# Mutations in an antibody Fv modelled against an HTH OST-type domain-containing protein

Target, an HTH OST-type domain-containing protein from Actinomycetes (possibly a single domain of it): MTVEIEGVTEPAMFRDLAKALDALWVSLRALPLGSYQYEAYKDFFGPDAAERVAEFLERDGRLDLSFSMSGRSHLVRVHRAKKAAA

Starting Fv: VH: EVQLLESGGGLVQPGGSLRLSCAASGFTFDDYEMSWVRQAPGKGLEWVSSISGDGSSTYYADSVKGRFTISRDNSKNTLYLQMNSLRAEDTAVYYCARQLFDDGFDSLFMDVWGQGTTVTVSS VL: QAVLTQPASLSASPGASASLTCTLRSGIIVGLHMIYWYQQKPGSPPQYLLRYFSDSYKQQGSGVPSRFSGSKDASANAGILLISGLQSEDEADYYCMIEYSSSDVFGGGTKLTVL

Computed backbone of the complex, before any changes:
């Protein structure tokens, strides 16, 4: 499954959903999140995360992950990339 | 007792301007982020704008960017909302609210609200 | 599609319980959000009631009776405000809120009638 991750930074393309989620978690865990929010995302990216997210993407086309940092909410969106001819 | 008192609402024609004020008392004003939230007649709540305690950061809903300016004068314990290029859809009761920080979630939420001031934009 | 959806109205008898739902849009996961609840009585501003993330991280607003409580229904993708032992003064509009996409986003509100 090819997916694109977009947010406040440049969009990134991944051919493997599990690798996309691992990269996203590496980025999120580096942020100064509050402890309860950190633990929630750690659990979300835990075992079977790729299966859960794949269900969301097949059903809804998108997954919106919104998190608070320094009193501000930020949006990261994971969605299926359109299949390019190239 | 924490109190917030809005003023400056009124009737204005489309394209006009108004400046809302919110007088704060009963707390250390510059320690708190402040927000404006509006409620159109018979409708729900809509966040409009927020400003950091020291005034260095401001935030706006997309619906008001470029038209509204939030500011504060910490020496007077007063929050302001300058509203320009007013439209009919800006008609609402405008509330000021104090934001409280939740360090366990690194987030803000509105814990104390004023009584509101009414803005009517009509020809 | 609205970010938060609340039923427009709900009725319940005095002494009974009311369960007010706040459903998050498809693609948003309720388990990752702090759900905030506000009460607004006619002619009055909103008042903060409580916030709920989990049973281990939640907070009651100052002076808010313990008969108000929050929870989540993951299968319905919803936050829940439970009001037990309903009293006539609980008749009000109830709003949920989440932080989302650099904004504070409110639901449309539920008018609770105590008959």
């Amino acid at each position: 499954m090819t997916v694109e991750i977009e947010g406040v930074t440049e969009p990134a393309m991944f051919r493997d959903l599990a690798k996309a989620l691992d990269a996203l978690w590496v980025s999120l865990r580096a942020l100064p999140l509050g402890s309860y929010q950190y633990e929630a995302y750690k659990d979300f990216f835990g075992p079977d995360a790729a299966e859960r997210v794949a269900e969301f993407l097949e059903r809804d086309g998108r997954l919106d992950l919104s998190f608070s940092m320094s009193g501000r909410s930020h949006l990261v969106r994971v969605h299926r990339a359109k299949k390019a001819a190239a | 007792e924490v109190q917030l008192l809005e003023s400056g609402g009124g009737l204005v024609q489309p394209g006009g301007s108004l400046r809302l004020s919110c007088a704060a008392s009963g707390f250390t004003f510059d320690d708190y982020e402040m927000s404006w939230v509006r409620q159109a007649p018979g409708k729900g709540l809509e966040w409009v704008s927020s400003i950091s305690g020291d005034g260095s950061s401001t935030y706006y809903a997309d619906s008001v960017k470029g038209r509204f300016t939030i500011s504060r004068d910490n020496s007077k314990n007063t929050l302001y909302l300058q509203m320009n290029s007013l439209r009919a859809e800006d008609t609402a009761v405008y509330y000021c609210a104090r934001q409280l920080f939740d360090d366990g979630f690194d987030s803000l939420f509105m814990d104390v609200w004023g009584q509101g001031t009414t803005v009517t934009v009509s020809s | 599609q609205a970010v938060l959806t609340q039923p427009a109205s709900l009725s319940a008898s005095p002494g009974a319980s009311a369960s007010l739902t706040c459903t998050l849009r498809s693609g948003i996961i309720v388990g990752l959000h702090m759900i905030y609840w506000y009460q607004q009585k006619p002619g009055s501003p909103p008042q903060y009631l409580l916030r709920y993330f989990s049973d281990s991280y939640k907070q009651q607003g100052s002076g808010v009776p313990s008969r108000f409580s929050g929870s989540k229904d993951a299968s319905a993708n919803a936050g829940i405000l439970l009001i037990s032992g309903l009293q006539s003064e609980d008749e009000a509009d109830y709003y949920c809120m989440i932080e989302y996409s650099s904004s504070d986003v409110f639901g449309g509100g539920t008018k609770l009638t105590v008959l």

The site on the target comprised a helical face bearing Tyr36, Gln37, Ala40, Tyr41 and Phe44, a further helix with Phe56 and Asp60, and strands spanning Leu63 to Leu75, joined by a loop at Ser70 and Gly71. In the starting complex, VL CDR1 and CDR2 covered much of the helical surface, VL CDR3 lay against the strands, and VH CDR3 reached both Ser35 to Gln37 and the loop.

Numbering is sequential along each chain and follows no antibody scheme; binder residues are marked VH or VL, and unmarked residues belong to the target. All structures and changes in binding described here were computed, not measured.

## Design 1: VH D106V + VL F53W

The pair VH D106V + VL F53W was disfavored by the calculation relative to the starting Fv. VH Asp106 had rested against Met69 and hydrogen-bonded to the backbone of Ser70 and Gly71, while VL Phe53 lay on Tyr36 and Ala40. The mutant could not be placed reliably on the target, so its contacts were unknown. A branched valine beside the loop or a larger ring on the helix may have fitted poorly. The starting Fv remained the running best.

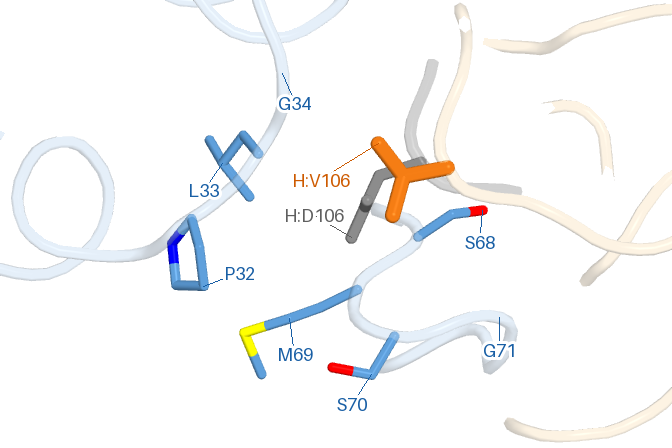
VH D106V near target Met69, Ser70 and Gly71, with the old side chain in gray, the new one in orange and target residues in blue. Only one of the repeated predictions is pictured each time, with dashes for its possible hydrogen bonds; the description keeps to bonds found in a majority of the models.

## Design 2: VH D106G + VL Y100F

With VH D106G + VL Y100F, predicted affinity was higher. VH Gly106 gave up the contacts with Met69 and Ser70 but kept the main-chain hydrogen bond to Gly71. VL Phe100, lacking the hydroxyl, lost a hydrogen bond to Asp64 yet still lay across Asp64, Ser66 and Leu75. Elsewhere, VH Phe101 came against Ser70 and VL His33 against Ser66.

Removing polar groups that are costly to bury may have let the surfaces settle together, although neither mutation was tested alone. Both were carried forward as the running best.

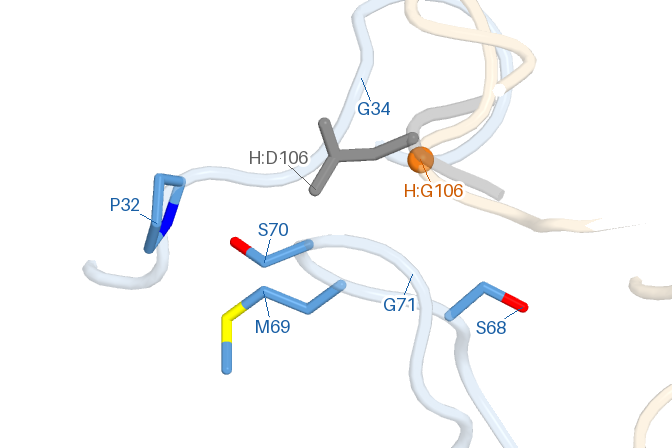
VH D106G beside target Ser68, Met69, Ser70 and Gly71.

## Design 3: VH G104W

VH G104W made the Fv less likely to bind, by the model, and was not kept. In the running best, VH Gly104 only grazed Gly34, Ser35 and Tyr36, whereas the tryptophan leaned on Tyr36. The added contact did not explain the result. Since this glycine had formed main-chain hydrogen bonds to Ser35 and Tyr36 in the starting complex, its value may have lain in letting the backbone approach the helix.

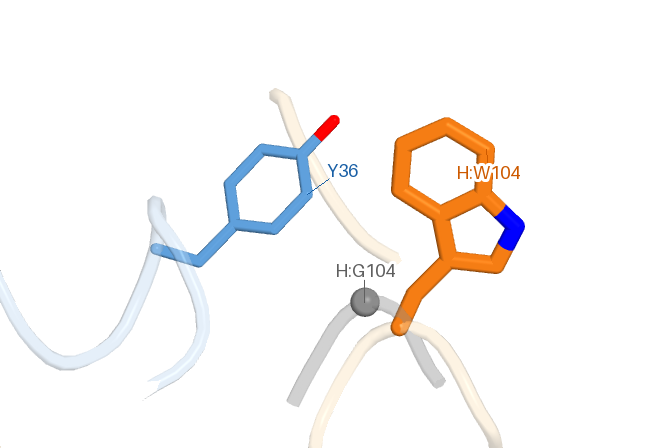
VH G104W next to target Tyr36.

## Design 4: VL E99D + VL S102F

The combination VL E99D + VL S102F was predicted to be harmful. The shorter VL Asp99 retained the hydrogen bond to Ser68 and also touched and bonded to Ser73. VL Phe102 kept its backbone bonds to Ser73, but traded the serine side chain's hydrogen bond for ring contacts with Arg72 and His74. Bulk beside the paired backbones, or a repositioned carboxylate, could have outweighed these gains. Neither mutation was retained.

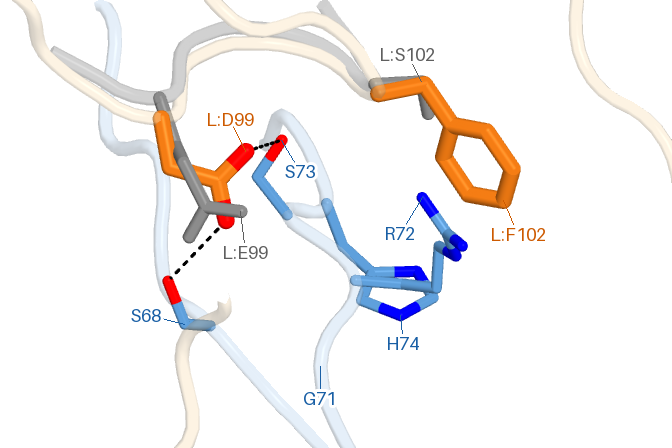
VL S102F and VL E99D with target Ser68, Arg72, Ser73 and His74.

## Design 5: VH Y59G + VL Y57L

Predicted affinity was lower for VH Y59G + VL Y57L, and the running best stood. VH Tyr59 had lain against Arg72, and glycine made no lasting contact in its place. VL Leu57 still met Tyr36, as the tyrosine had. New hydrogen bonds, from VL Ser26 to Asp60 and from the VL Ser56 backbone to Tyr36, apparently failed to make up for the loss of aromatic surface at one or both positions.

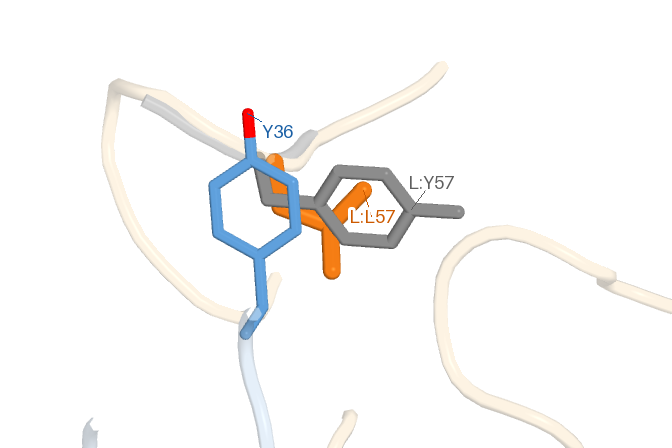
VL Y57L alongside target Tyr36.

## Design 6: VH G106Y + VL L32Y

The calculation strongly disfavored VH G106Y + VL L32Y, and both were discarded. VH Gly106 had bonded to the Gly71 backbone, and VL Leu32 had occupied the hydrophobic patch formed by Ala40, Tyr41 and Phe44. No dependable arrangement of the complex emerged for the mutant. A tyrosine could plausibly have crowded either location, but the two effects could not be separated.

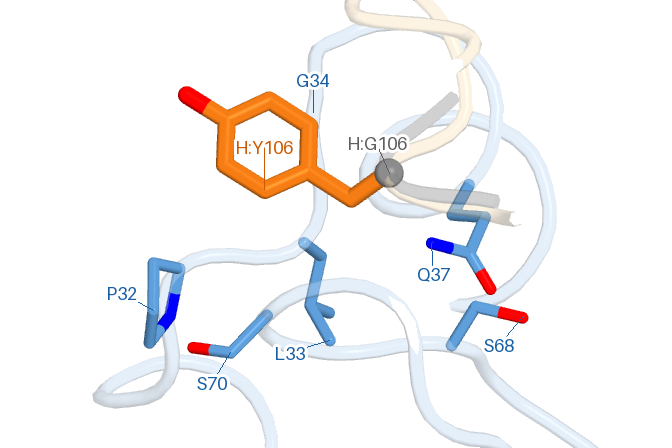
VH G106Y among target Pro32, Leu33, Gly34, Gln37, Ser68 and Ser70.

## Design 7: VL S102G

The single mutation VL S102G was predicted to be helpful and joined the running best. The hydrogen bond from the serine hydroxyl to the Ser73 backbone disappeared, but VL Gly102 kept its own backbone bonds to Ser73 and added one to Arg72. The backbone of VL Phe100 also gained a bond to Ser73. Glycine's wider range of conformations probably let this loop align better with the target strand.

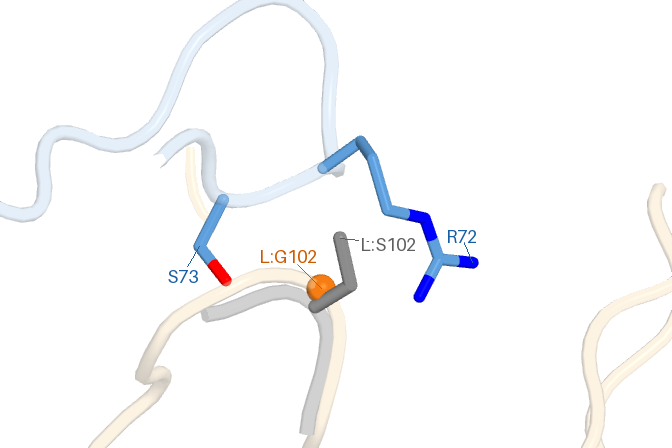
VL S102G beside target Arg72 and Ser73.

## Design 8: VL G102Y

With VL G102Y, the Fv was much less likely to bind, by the model. The tyrosine preserved the backbone bonds to Ser73, lay against Arg72 and His74 and hydrogen-bonded to His74, while VL Ser26 gained a bond to Asp60. The glycine's backbone bond to Arg72 was lost. These contacts hardly accounted for so large a penalty, which may have reflected strain in the loop. VL Gly102 was retained.

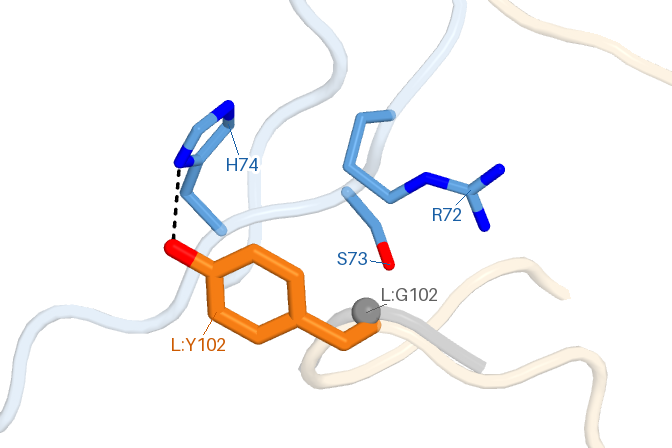
VL G102Y with target Arg72, Ser73 and His74.

## Design 9: VL L32F

VL L32F lowered predicted affinity and was not adopted. Phenylalanine met Ala40, Tyr41 and Phe44, as leucine had, and also reached Leu65. However, VL His33 left Ser66, VL Phe53 left Ala40, and VH Gly104 lost a main-chain bond to Ser35 that was present in the running best. The larger ring seemed to wedge other parts of the Fv away from the target.

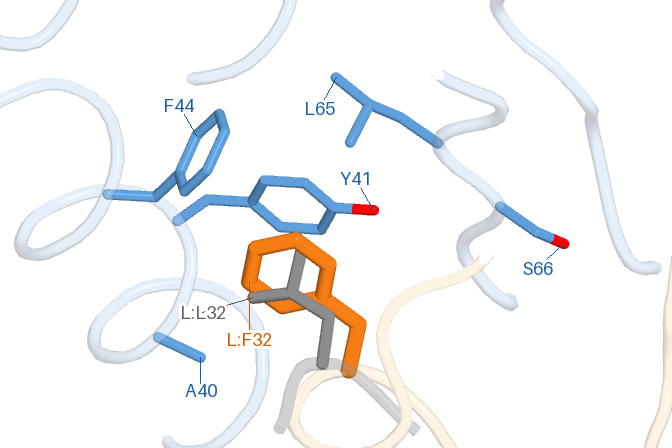
VL L32F among target Ala40, Tyr41, Phe44, Leu65 and Ser66.

## Design 10: VH F105Y

VH F105Y was predicted to be harmless, with no clear benefit. Like phenylalanine, the tyrosine rested on Gln37 and Ser68 and bonded to Gln37 through its backbone. The added hydroxyl appeared to be accommodated without finding a partner. The running best kept VH Phe105.

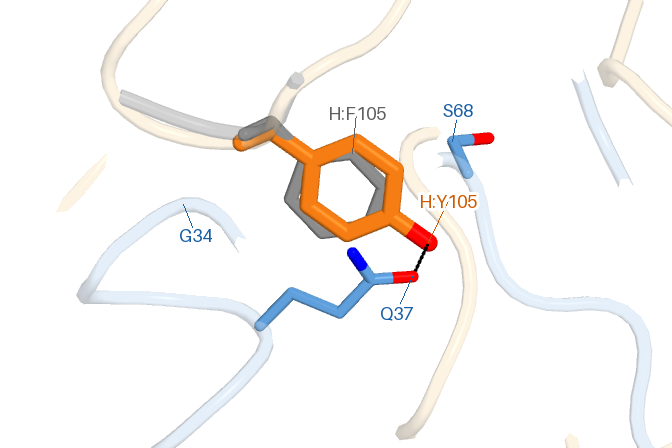
VH F105Y near target Gly34, Gln37 and Ser68.

## Design 11: VH F105H + VL F100G

Predicted affinity was far lower with VH F105H + VL F100G, so neither was carried forward. The mutations replaced the ring lying on Gln37 and Ser68 with a smaller, more polar one, and removed the ring covering Asp64, Ser66 and Leu75. The modelled complex was too uncertain for new contacts to be assigned. Loss of nonpolar surface was a likely cause, though each position's share was unknown.

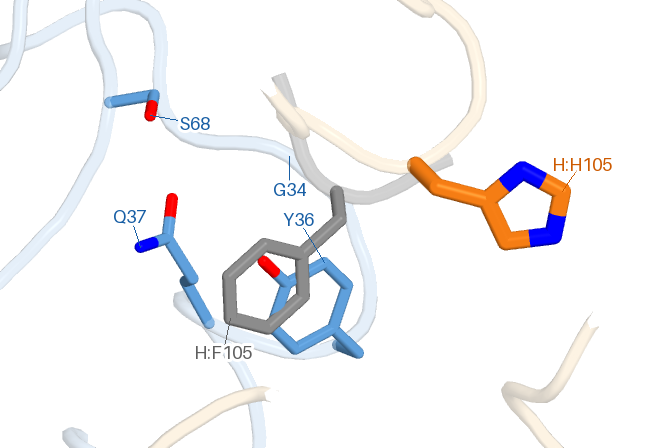
VH F105H with target Gly34, Tyr36, Gln37 and Ser68.

## Design 12: VL G102D

VL G102D was disfavored by the calculation, leaving the running best unchanged. Where glycine had hydrogen-bonded to Arg72 and Ser73, aspartate only brushed Ser73 and formed no salt bridge with Arg72. VL Phe100 also lost its backbone bond to Ser73. VL Glu99 now touched Ser73 and VL Ser101 paired with the His74 backbone, suggesting that the loop had slipped into a less favorable alignment along the strand.

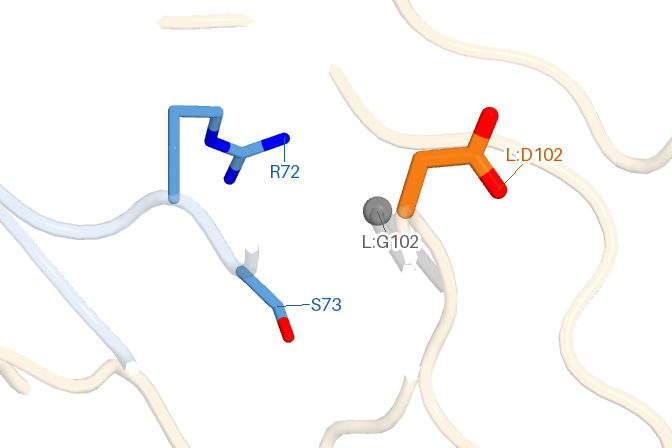
VL G102D next to target Arg72 and Ser73.

## Design 13: VH F105Y + VL E99Q

VH F105Y + VL E99Q made the Fv more likely to bind, by the model, and gave the new running best. VH Tyr105 kept the contacts with Gln37 and Ser68 and added a side-chain hydrogen bond to Gln37. VL Gln99 preserved the bond to Ser68 and gained one to the Gly71 backbone, consistent with an amide being able to donate hydrogen bonds where a carboxylate only accepts them.

Because VH F105Y alone had been neutral, the gain probably depended on VL E99Q, either by itself or in concert with the tyrosine.

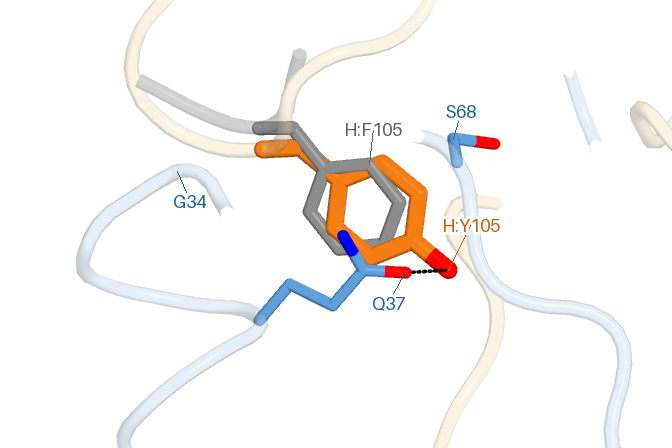
VH F105Y beside target Gly34, Gln37 and Ser68.

## Design 14: VH L108I + VL F100H

The pair VH L108I + VL F100H was predicted to be harmful and was dropped. VH Ile108 touched Gly71 just as leucine had. VL His100 kept the Ser66 contact and the backbone bond to Ser73 but no longer covered Asp64 or Leu75. VH Tyr105 also lost its side-chain bond to Gln37 and its contact with Ser68. The pattern pointed toward the smaller, polar histidine, although a cost from isoleucine could not be excluded.

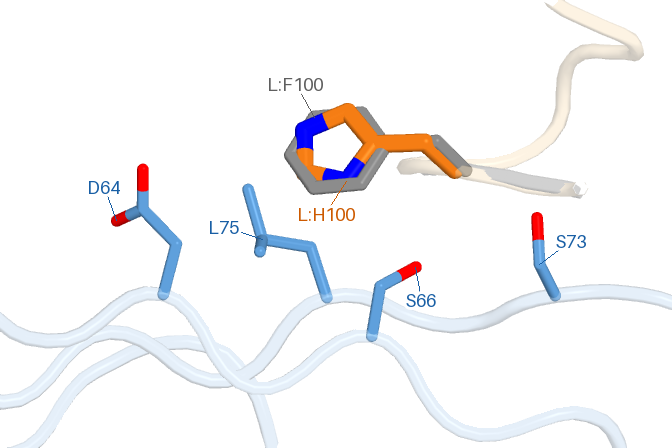
VL F100H with target Asp64, Ser66, Ser73 and Leu75.

## Design 15: VL F100Q

VL F100Q was strongly disfavored by the calculation and was not retained. Glutamine made only glancing contact with Asp64, Ser66, Ser73 and Leu75, all of which phenylalanine had engaged. VH Tyr105 again lost its side-chain bond to Gln37 and its Ser68 contact, and VL His33 parted from Ser66. This isolated mutation suggested that a flat, nonpolar ring on the strands helped to seat both chains.

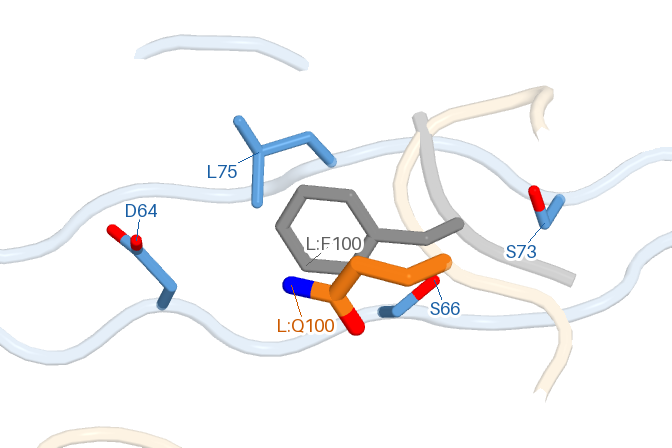
VL F100Q near target Asp64, Ser66, Ser73 and Leu75.

## The best design and the target's preferences

Design 13 was the best overall, with predicted affinity far higher than that of the starting Fv and a confidently modelled interface. It carried VH F105Y + VH D106G + VL E99Q + VL Y100F + VL S102G.

Final Fv: VH: EVQLLESGGGLVQPGGSLRLSCAASGFTFDDYEMSWVRQAPGKGLEWVSSISGDGSSTYYADSVKGRFTISRDNSKNTLYLQMNSLRAEDTAVYYCARQLFDDGYGSLFMDVWGQGTTVTVSS VL: QAVLTQPASLSASPGASASLTCTLRSGIIVGLHMIYWYQQKPGSPPQYLLRYFSDSYKQQGSGVPSRFSGSKDASANAGILLISGLQSEDEADYYCMIQFSGSDVFGGGTKLTVL

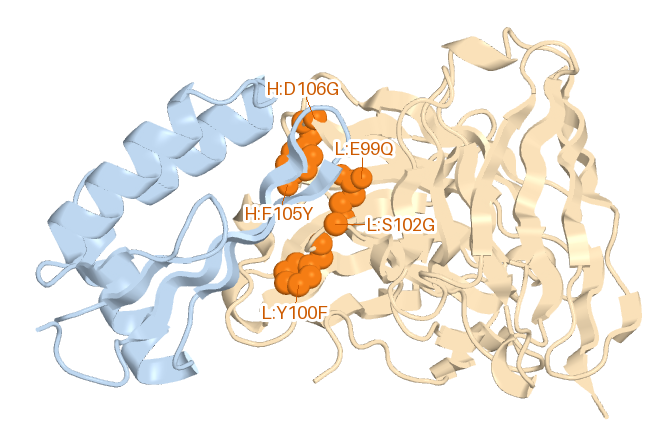
The whole final complex, with the target in pale blue, the binder in pale orange and side chains that differ from the start as orange spheres.

The predictions favored nonpolar side chains of matched size on two surfaces: phenylalanine at VL 100 over Asp64, Ser66 and Leu75, and leucine at VL 32 against Ala40, Tyr41 and Phe44. They favored glycine where the binder's backbone bonded to the target's, at VL 102, VH 104 and, on evidence from paired mutations only, VH 106. Around Gln37, Ser68 and Gly71, the preferred combination was a neutral amide at VL 99 with tyrosine at VH 105.

Other contacts were present at both start and finish, though never tested singly. VL Phe53 and VL Tyr57 lay on Tyr36, VL Ile29 met Phe44, Phe56 and Leu63, and VH Tyr59 rested on Arg72. Salt bridges joined VH Glu33 to Arg72 and VL Arg25 to Asp64.

The calculations argued against bulky residues at the glycine positions, aspartate at VL 102, aromatic rings at VL 32, and replacing the VL 100 ring with something small or polar. Extra contacts at a mutated residue were a poor guide, since several designs gained them while predicted affinity fell.